A helical minibinder against a bacterial metal-sensitive transcriptional regulator

The starting design is a 91-residue helical minibinder that lies against the helices of a bacterial metal-sensitive transcriptional regulator. All structures and outcomes described here are predictions from a structural model, plausible but untested by experiment.

Target sequence: MGEVSMSNNKEKIISRLNRIKGQIDGIIKLIEDDNDCEVVFQQMKAAYSAMRSAIKFLLVNETGICIQSGNEKKLKRMLENLVDLSDK

Starting design: SRRARRLRAIAEEAIRLTRAWRSGRSSLDVVVRYMLRNSAEFVEIFSRIPEVMEAEAAGEPPEAEDEDEARLVRALLELLAVLADPGAARQ

Backbone model:
């Protein structure tokens, strides 16, 4: 169970990052093609939102692992990181 | 199902405790101890939140035809929101 969960979690994180990489490649092309700043800004904003979601996904999975292992100190830090993500 | 109702009740208490923490009425230690005291349930809760996040992002309705499951999904989204959504602590 745990090994399958770790493999599935890793694959999903990488998949999210690959989509963001594609978004970044697209933004670079828009700039190279002299697209309007507003268009570039909207695409950058979308990529930023996708990255925040990926970090949220990562931290949620790590929180579950911390609970399962009973690592109180790390659990506390993961919950602080989730809140910090939302505030900053 | 009975399990969905139990998980929802536990998630709802975590929401309340998290709101109290974020608003300064209580401490993070209270949240942490609650989660560890109910570790089996929270392992399941935190394993399900990513699935719910993906379904919501895809615009797909949850596969929960059971009303208890639908209410659980909404509670899990709310728990994620109070942890990671700006302004959620104001509620």
């Amino acid at each position: 169970m745990g090994e399958v969960s770790m493999s599935n979690n890793k694959e999903k994180i990488i998949s999210r990052l690959n989509r963001i990489k594609g978004q970044i490649d697209g933004i670079i092309k828009l700039i190279e093609d002299d697209n309007d700043c507003e268009v570039v800004f909207q695409q950058m904003k979308a990529a930023y939102s996708a990255m925040r979601s990926a970090i949220k996904f990562l931290l949620v999975n790590e929180t579950g692992i911390c609970i399962q292992s009973g690592n109180e100190k790390k659990l506390k830090r993961m919950l602080e990181n989730l809140v910090d993500l939302s505030d900053k | 199902s009975r399990r969905a109702r139990r998980l929802r009740a536990i998630a709802e208490e975590a929401i309340r405790l998290t709101r109290a923490w974020r608003s300064g009425r209580s401490s993070l230690d209270v949240v942490v101890r609650y989660m560890l005291r109910n570790s089996a349930e929270f392992v399941e809760i935190f394993s399900r939140i990513p699935e719910v996040m993906e379904a919501e992002a895809a615009g797909e309705p949850p596969e929960a035809e059971d009303e208890d499951e639908a209410r659980l999904v909404r509670a899990l989204l709310e728990l994620l929101a109070v942890l990671a959504d700006p302004g959620a602590a104001r509620q």

The binder's first two helices cover the target's L75, L79 and V83, with salt bridges from binder R22 and D29 to target D87 and K76. Its third helix runs along the target from Q68 and I67 to V60 and F57, and its fourth meets the target's K56 and L82. Each trial makes several substitutions in the incumbent, the best design so far.

Trial 1 makes R22→M/L36→F/V43→P/M53→A. R22 touches the target's V83, S86 and D87, L36 its G70, E72 and L75, V43 its I67 and Q68, and M53 its K56 and F57. Introducing these substitutions sharply lowers predicted affinity. No reliable bound arrangement emerges. Proline may disrupt the third helix, although the lost salt bridge could also matter.

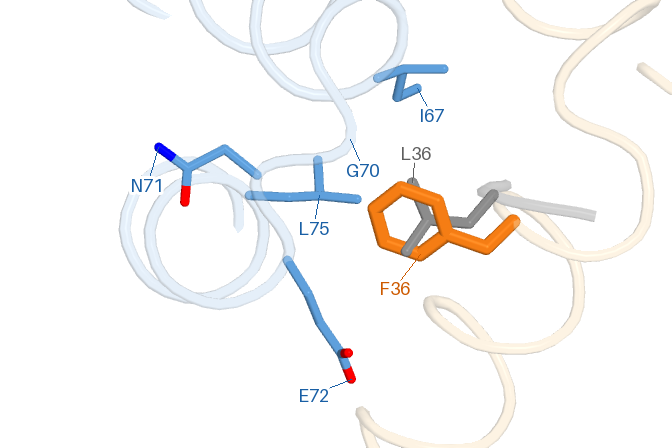
L36→F beside target I67, G70, E72 and L75, with the old side chain gray, the new one orange and target residues blue. Throughout, dashed lines are the polar contacts of just the one model drawn; the text counts only contacts that most of the models share.

Trial 2 makes A9→R/F42→M/V73→A/A84→S. F42 rests on the target's I67 and A84 on its K56; the others make no lasting contact. The set leaves an about equally good binder in the model and is not kept. M42 and S84 retain the same partners, suggesting that these sites tolerate conservative changes.

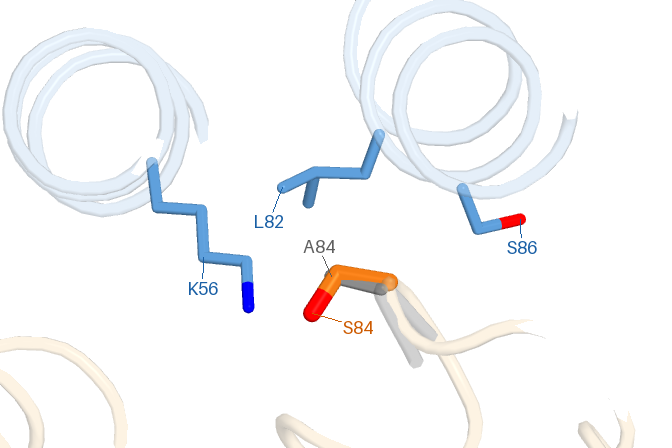
A84→S near target K56, L82 and S86.

Trial 3 makes F42→M/V43→T/A57→E. F42 and V43 share the target's I67, V43 also meets its Q68, and A57 has no steady partner. The variant is predicted to bind more tightly and becomes the incumbent. M42 holds I67, while T43 keeps only Q68. E57 forms a salt bridge with the target's R16 and a hydrogen bond to its S53, and binder D85 pairs with target K56. The added charge pairing is a plausible cause, though no substitution is isolated.

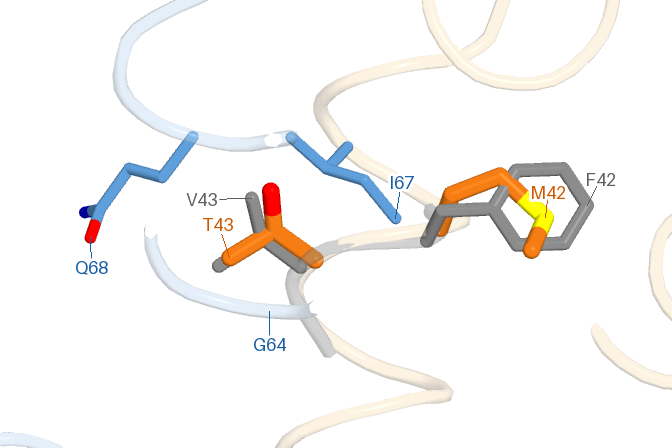
V43→T and F42→M beside target G64, I67 and Q68.

Trial 4 makes V32→F/L36→V/F46→W. V32 and L36 cover the target around E72 and L75, and F46 lies across its V60, T63, G64 and I67. Introducing them greatly reduces predicted affinity. F32 keeps its partners, V36 falls out of contact, and W46 trades the target's G64 for L82. Valine probably lacks the reach, and the larger rings may fit poorly.

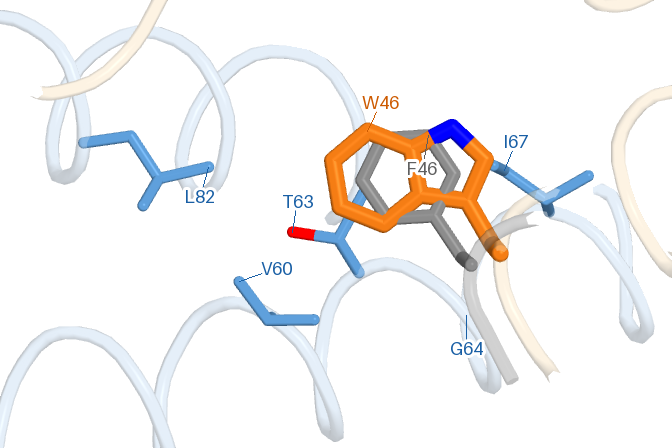
F46→W among target V60, T63, G64, I67 and L82.

Trial 5 makes F46→K/M53→V/L83→P. F46 spans the target from V60 to I67, M53 meets its K56 and F57, and L83 its L82. These leave a much weaker predicted binder, which the model cannot place with confidence. Lysine would put a charge on a largely nonpolar patch, and proline may distort the fourth helix.

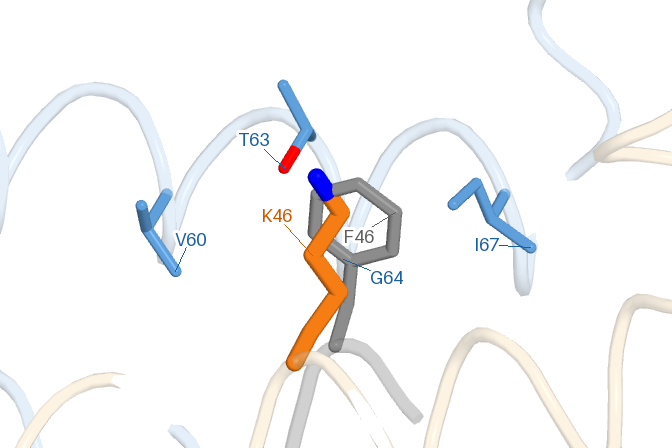
F46→K with target V60, T63, G64 and I67.

Trial 6 makes V31→H/E57→R/A84→L. V31 grazes the target's L79, E57 bonds to its R16 and S53, and A84 touches its K56. Binding is likely far looser than the incumbent's, and no dependable complex is found. Repulsion between the new arginine and target R16 is one possible cause, crowding by L84 another.

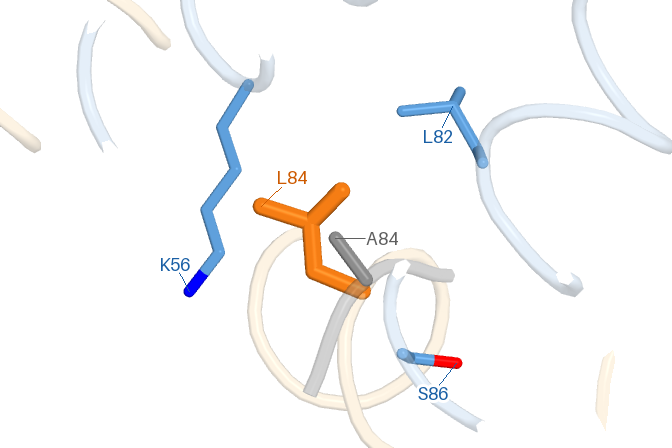
A84→L near target K56, L82 and S86.

Trial 7 makes W21→Y/L28→A/T43→V/I49→A. W21 covers the target's L79 and V83, L28 its K76, L79 and E80, T43 its Q68, and I49 its V60. Introducing the set lowers predicted affinity steeply. Y21 keeps its partners and V43 regains I67, but A28 reaches only K76 and A49 hardly meets V60. The alanines probably leave nonpolar surface poorly covered.

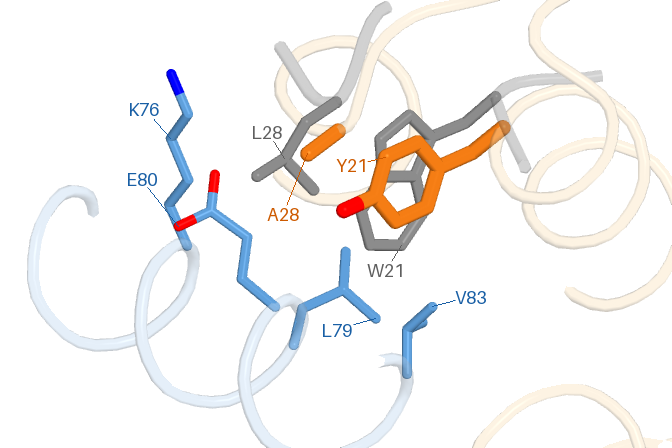
W21→Y and L28→A beside target K76, L79, E80 and V83.

Trial 8 makes D29→Q/S47→A/I49→V/L83→H. D29 pairs with the target's K76 while lying close to its like-charged E72. I49 touches target V60, L83 touches target L82, and S47 has no steady partner. The result is a weaker predicted binder. Q29 exchanges the salt bridge for a hydrogen bond to E72, V49 keeps V60, and H83 loses contact. The lost bridge and packing may outweigh any relief from repulsion.

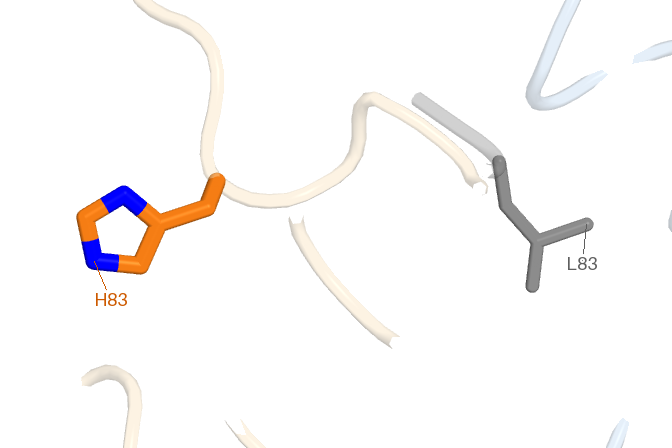
L83→H, with the old binder laid onto the new pose and no target residue near enough to draw.

Trial 9 makes R22→I/V31→T/A84→M. R22 engages the target's V83, S86 and D87, V31 brushes its L79, and A84 meets its K56. The variant is expected to bind far more loosely. I22 keeps only V83. M84 extends to the target's V60, L82 and S86, while binder L83 and D85 lose their partners. Methionine may displace its neighbours, and isoleucine cannot replace arginine's polar bonds.

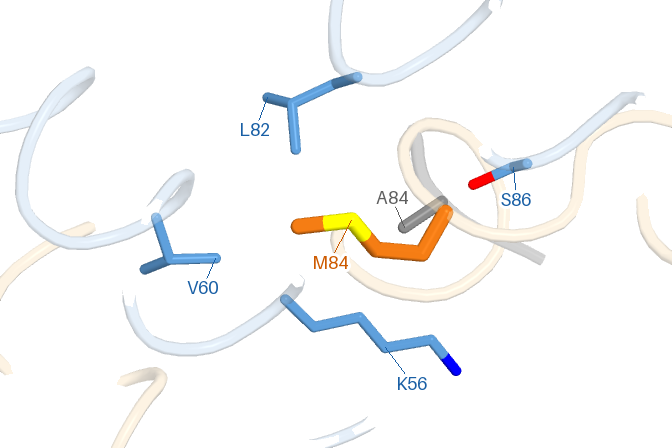
A84→M among target K56, V60, L82 and S86.

Trial 10 makes R2→E/M42→I/E57→A/A64→D. M42 sits on the target's I67 and E57 bonds to its R16 and S53; the others lie outside the interface. Introducing these changes cuts predicted affinity heavily. I42 still meets I67, but A57 has no partner, and binder M35 slips off the target's I67 and L75. Both the lost salt bridge and the disturbed packing may contribute.

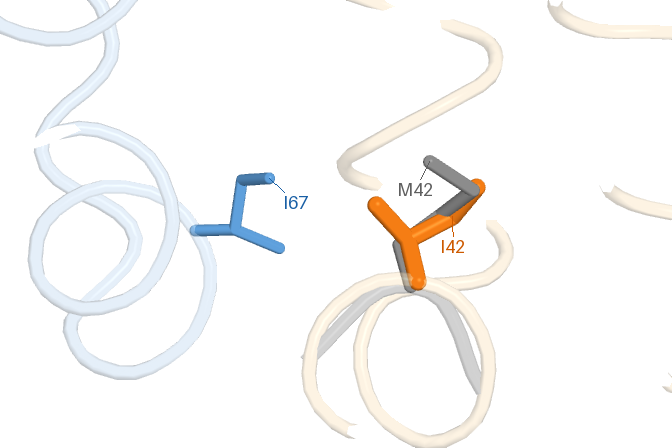
M42→I beside target I67.

Trial 11 makes T18→Y/M53→L/E54→D. T18 has no regular contact, M53 lies on the target's K56 and F57, and E54 touches its F57 and pairs with its K12. The changes leave a far weaker binder in the model. Y18 skims target L79 and V83, L53 keeps only F57, and D54 pairs with K12 and R16 but leaves F57. Binder R22 loses its hydrogen bond to target S86. Thinner packing may matter, but hardly explains so large a drop.

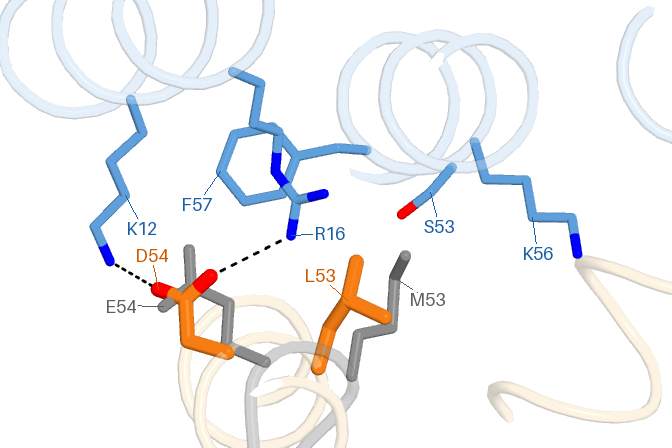
E54→D and M53→L near target K12, R16, K56 and F57.

Trial 12 makes R2→A/M53→L/A84→T. R2 lies outside the interface, M53 meets the target's K56 and F57, and A84 its K56. Binding is likely looser than the incumbent's. L53 keeps those partners and T84 adds target L82, while binder D85 loses its bridge to K56. These small shifts offer no clear explanation.

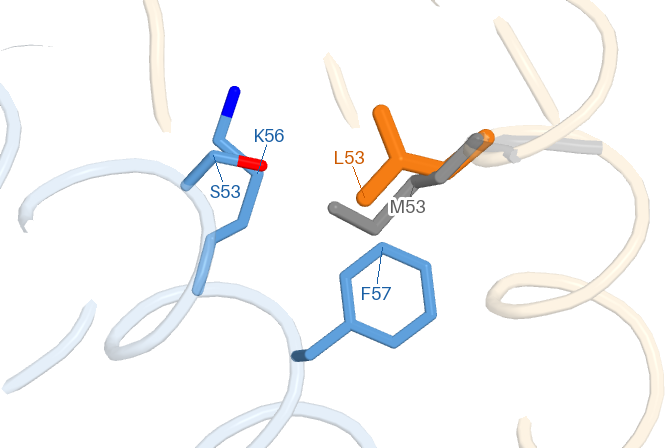
M53→L beside target S53, K56 and F57.

Trial 13 makes P50→G/M53→L/A84→T/P86→A. P50 rests on the target's F57 and V60, M53 on its K56 and F57, and A84 on its K56, while P86 grazes its R52 and S86. Introducing this set raises predicted affinity, and the variant becomes the incumbent. G50 and A86 touch only lightly, and T84 adds target L82. L53 adds target V60 and a backbone hydrogen bond to R16. Binder E54 switches its bridge from target K12 to R16, and E57 now pairs with both R16 and R19.

The D85 bridge is lost here too, so that loss alone is unlikely to explain trial 12. Since L53 and T84 appear in both variants, the difference points to the proline replacements or the retained R2. Removing P50 may let the third helix settle closer to the target's arginines.

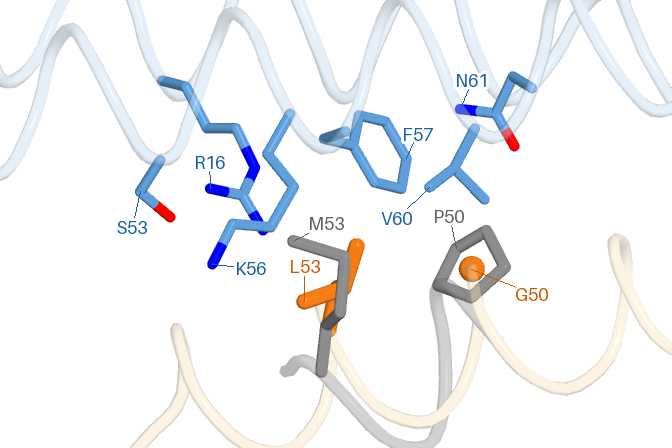
M53→L and P50→G near target R16, K56, F57, V60 and N61.

Trial 14 makes G50→L/L53→E/E57→A/A58→E. G50 skims the target's F57, V60 and N61, L53 contacts its R16, K56, F57 and V60, and E57 pairs with its R16 and R19. A58 has no steady partner. The set leaves a weaker predicted binder. L50 packs more fully and E53 bridges to K56, but A57 only brushes R16 and E58 finds no partner. The gains apparently cannot replace leucine's packing and the arginine bridges.

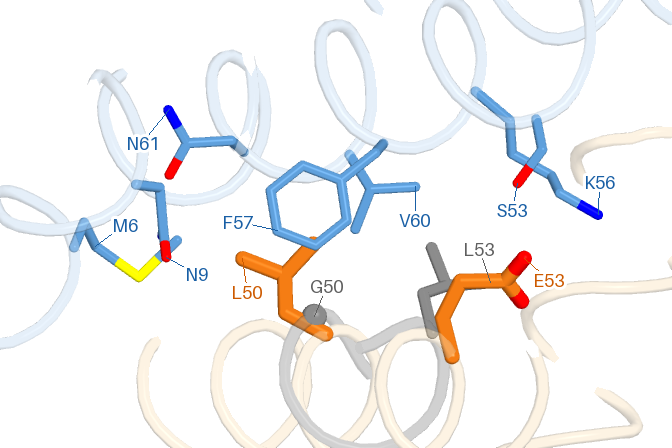
L53→E and G50→L near target K56, F57, V60 and N61.

Trial 15 makes D29→E/M35→L/L53→F/T84→V. D29 pairs with the target's K76, M35 covers its I67, L75 and L79, L53 spans its R16, K56, F57 and V60, and T84 meets its K56 and L82. The variant is likely much looser than the incumbent. E29, L35 and V84 keep those partners, but F53 gains target S53 while losing V60 and R16. Binder F46 also leaves V60, and T43 loses a hydrogen bond to the backbone of target Q68. The larger ring may shift the third helix.

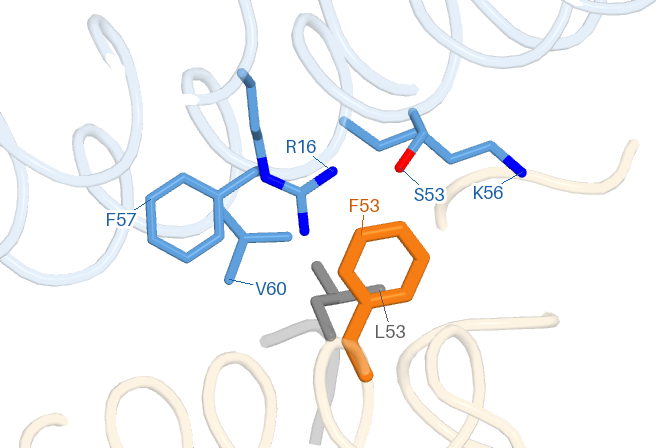
L53→F among target R16, S53, K56, F57 and V60.

Trial 16 makes R8→F/S39→R/G87→E. Only S39 touches the target, lightly, at I67. Introducing these substitutions keeps predicted affinity about level, and the incumbent stays. R39 lies along the target's I67, Q68 and G70, while F8 and E87 remain unengaged. Extra contact at this edge seems to add little.

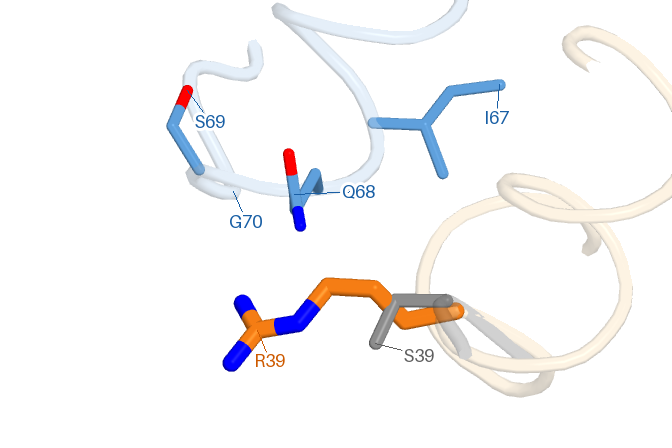
R39 replacing S39 beside target I67, Q68, S69 and G70.

Trial 17 makes R22→Y/L53→K/E54→Y. R22 meets the target's V83 and S86, L53 its R16, K56, F57 and V60, and E54 its K12, R16 and F57. These leave a much weaker binder in the model. Y22 loses the hydrogen bond to S86, K53 scarcely reaches F57, and Y54 keeps only K12. Adding a positive charge and removing a negative one probably suits this basic surface badly.

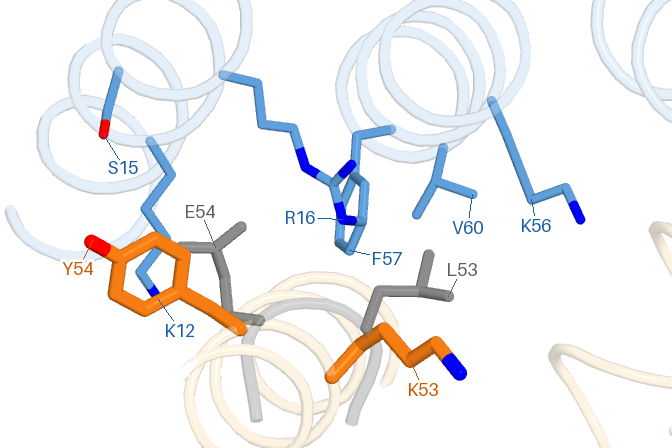
L53→K and E54→Y near target K12, R16, K56, F57 and V60.

Trial 18 makes F46→I/E57→M/L80→I. F46 covers the target's V60, T63, G64 and I67, E57 pairs with its R16 and R19, and L80 touches its K56. Predicted binding is far looser than the incumbent's. I46 loses T63 and I67, M57 touches R16 without a salt bridge, and I80 only grazes K56. Packing and charge pairing diminish together, so their shares cannot be separated.

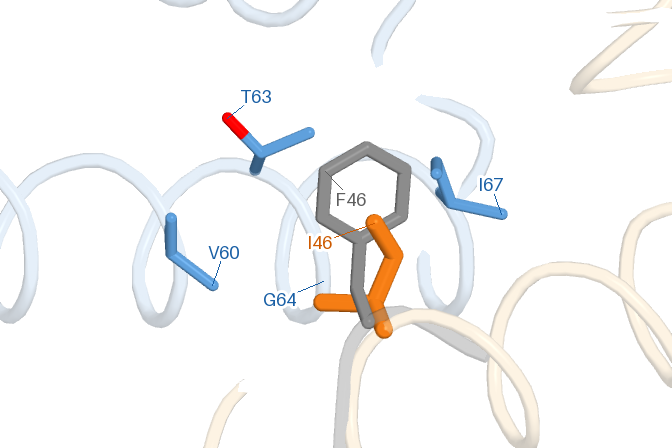
F46→I beside target V60, T63, G64 and I67.

The best design is that of trial 13, predicted to bind better than the start. It carries F42→M/V43→T/A57→E from trial 3, together with P50→G/M53→L/A84→T/P86→A.

Final design: SRRARRLRAIAEEAIRLTRAWRSGRSSLDVVVRYMLRNSAEMTEIFSRIGEVLEAEEAGEPPEAEDEDEARLVRALLELLAVLTDAGAARQ

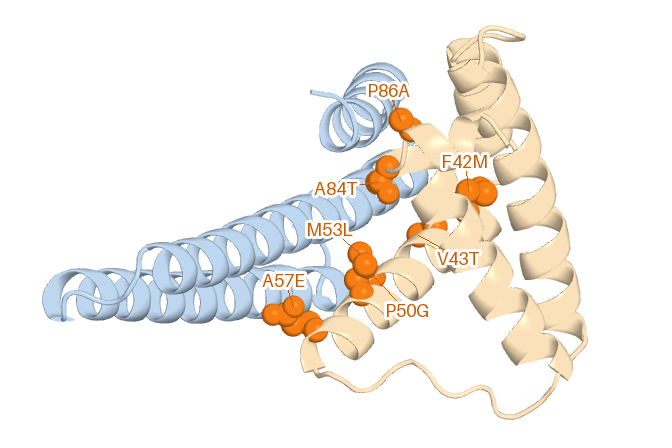
The final complex, with the target pale blue, the binder pale orange and side chains that differ from the start as orange spheres.

The predictions favor a broad nonpolar face with charged partners at its edges, though the grouped substitutions make each single preference an inference. Binder W21, L28, V32, M35 and L36 cover the target's L75, L79 and V83. M42, F46, I49 and L53 follow its I67, V60 and F57, and L80, L83 and T84 meet its K56 and L82. Phenylalanine appears to suit position 46, a medium nonpolar side chain position 53 (leucine in the company of G50 and A86), and a small residue position 84.

Among polar contacts, the model favors glutamates at binder positions 54 and 57 facing the target's R16 and R19, arginine at 22 near its S86, an acid at 29 for its K76, and threonine at 43 for the backbone of its Q68. It argues against positive charge facing the target's arginines, charge at 46 or 53, new prolines in the contact helices, shortened nonpolar anchors, and bulk at 84.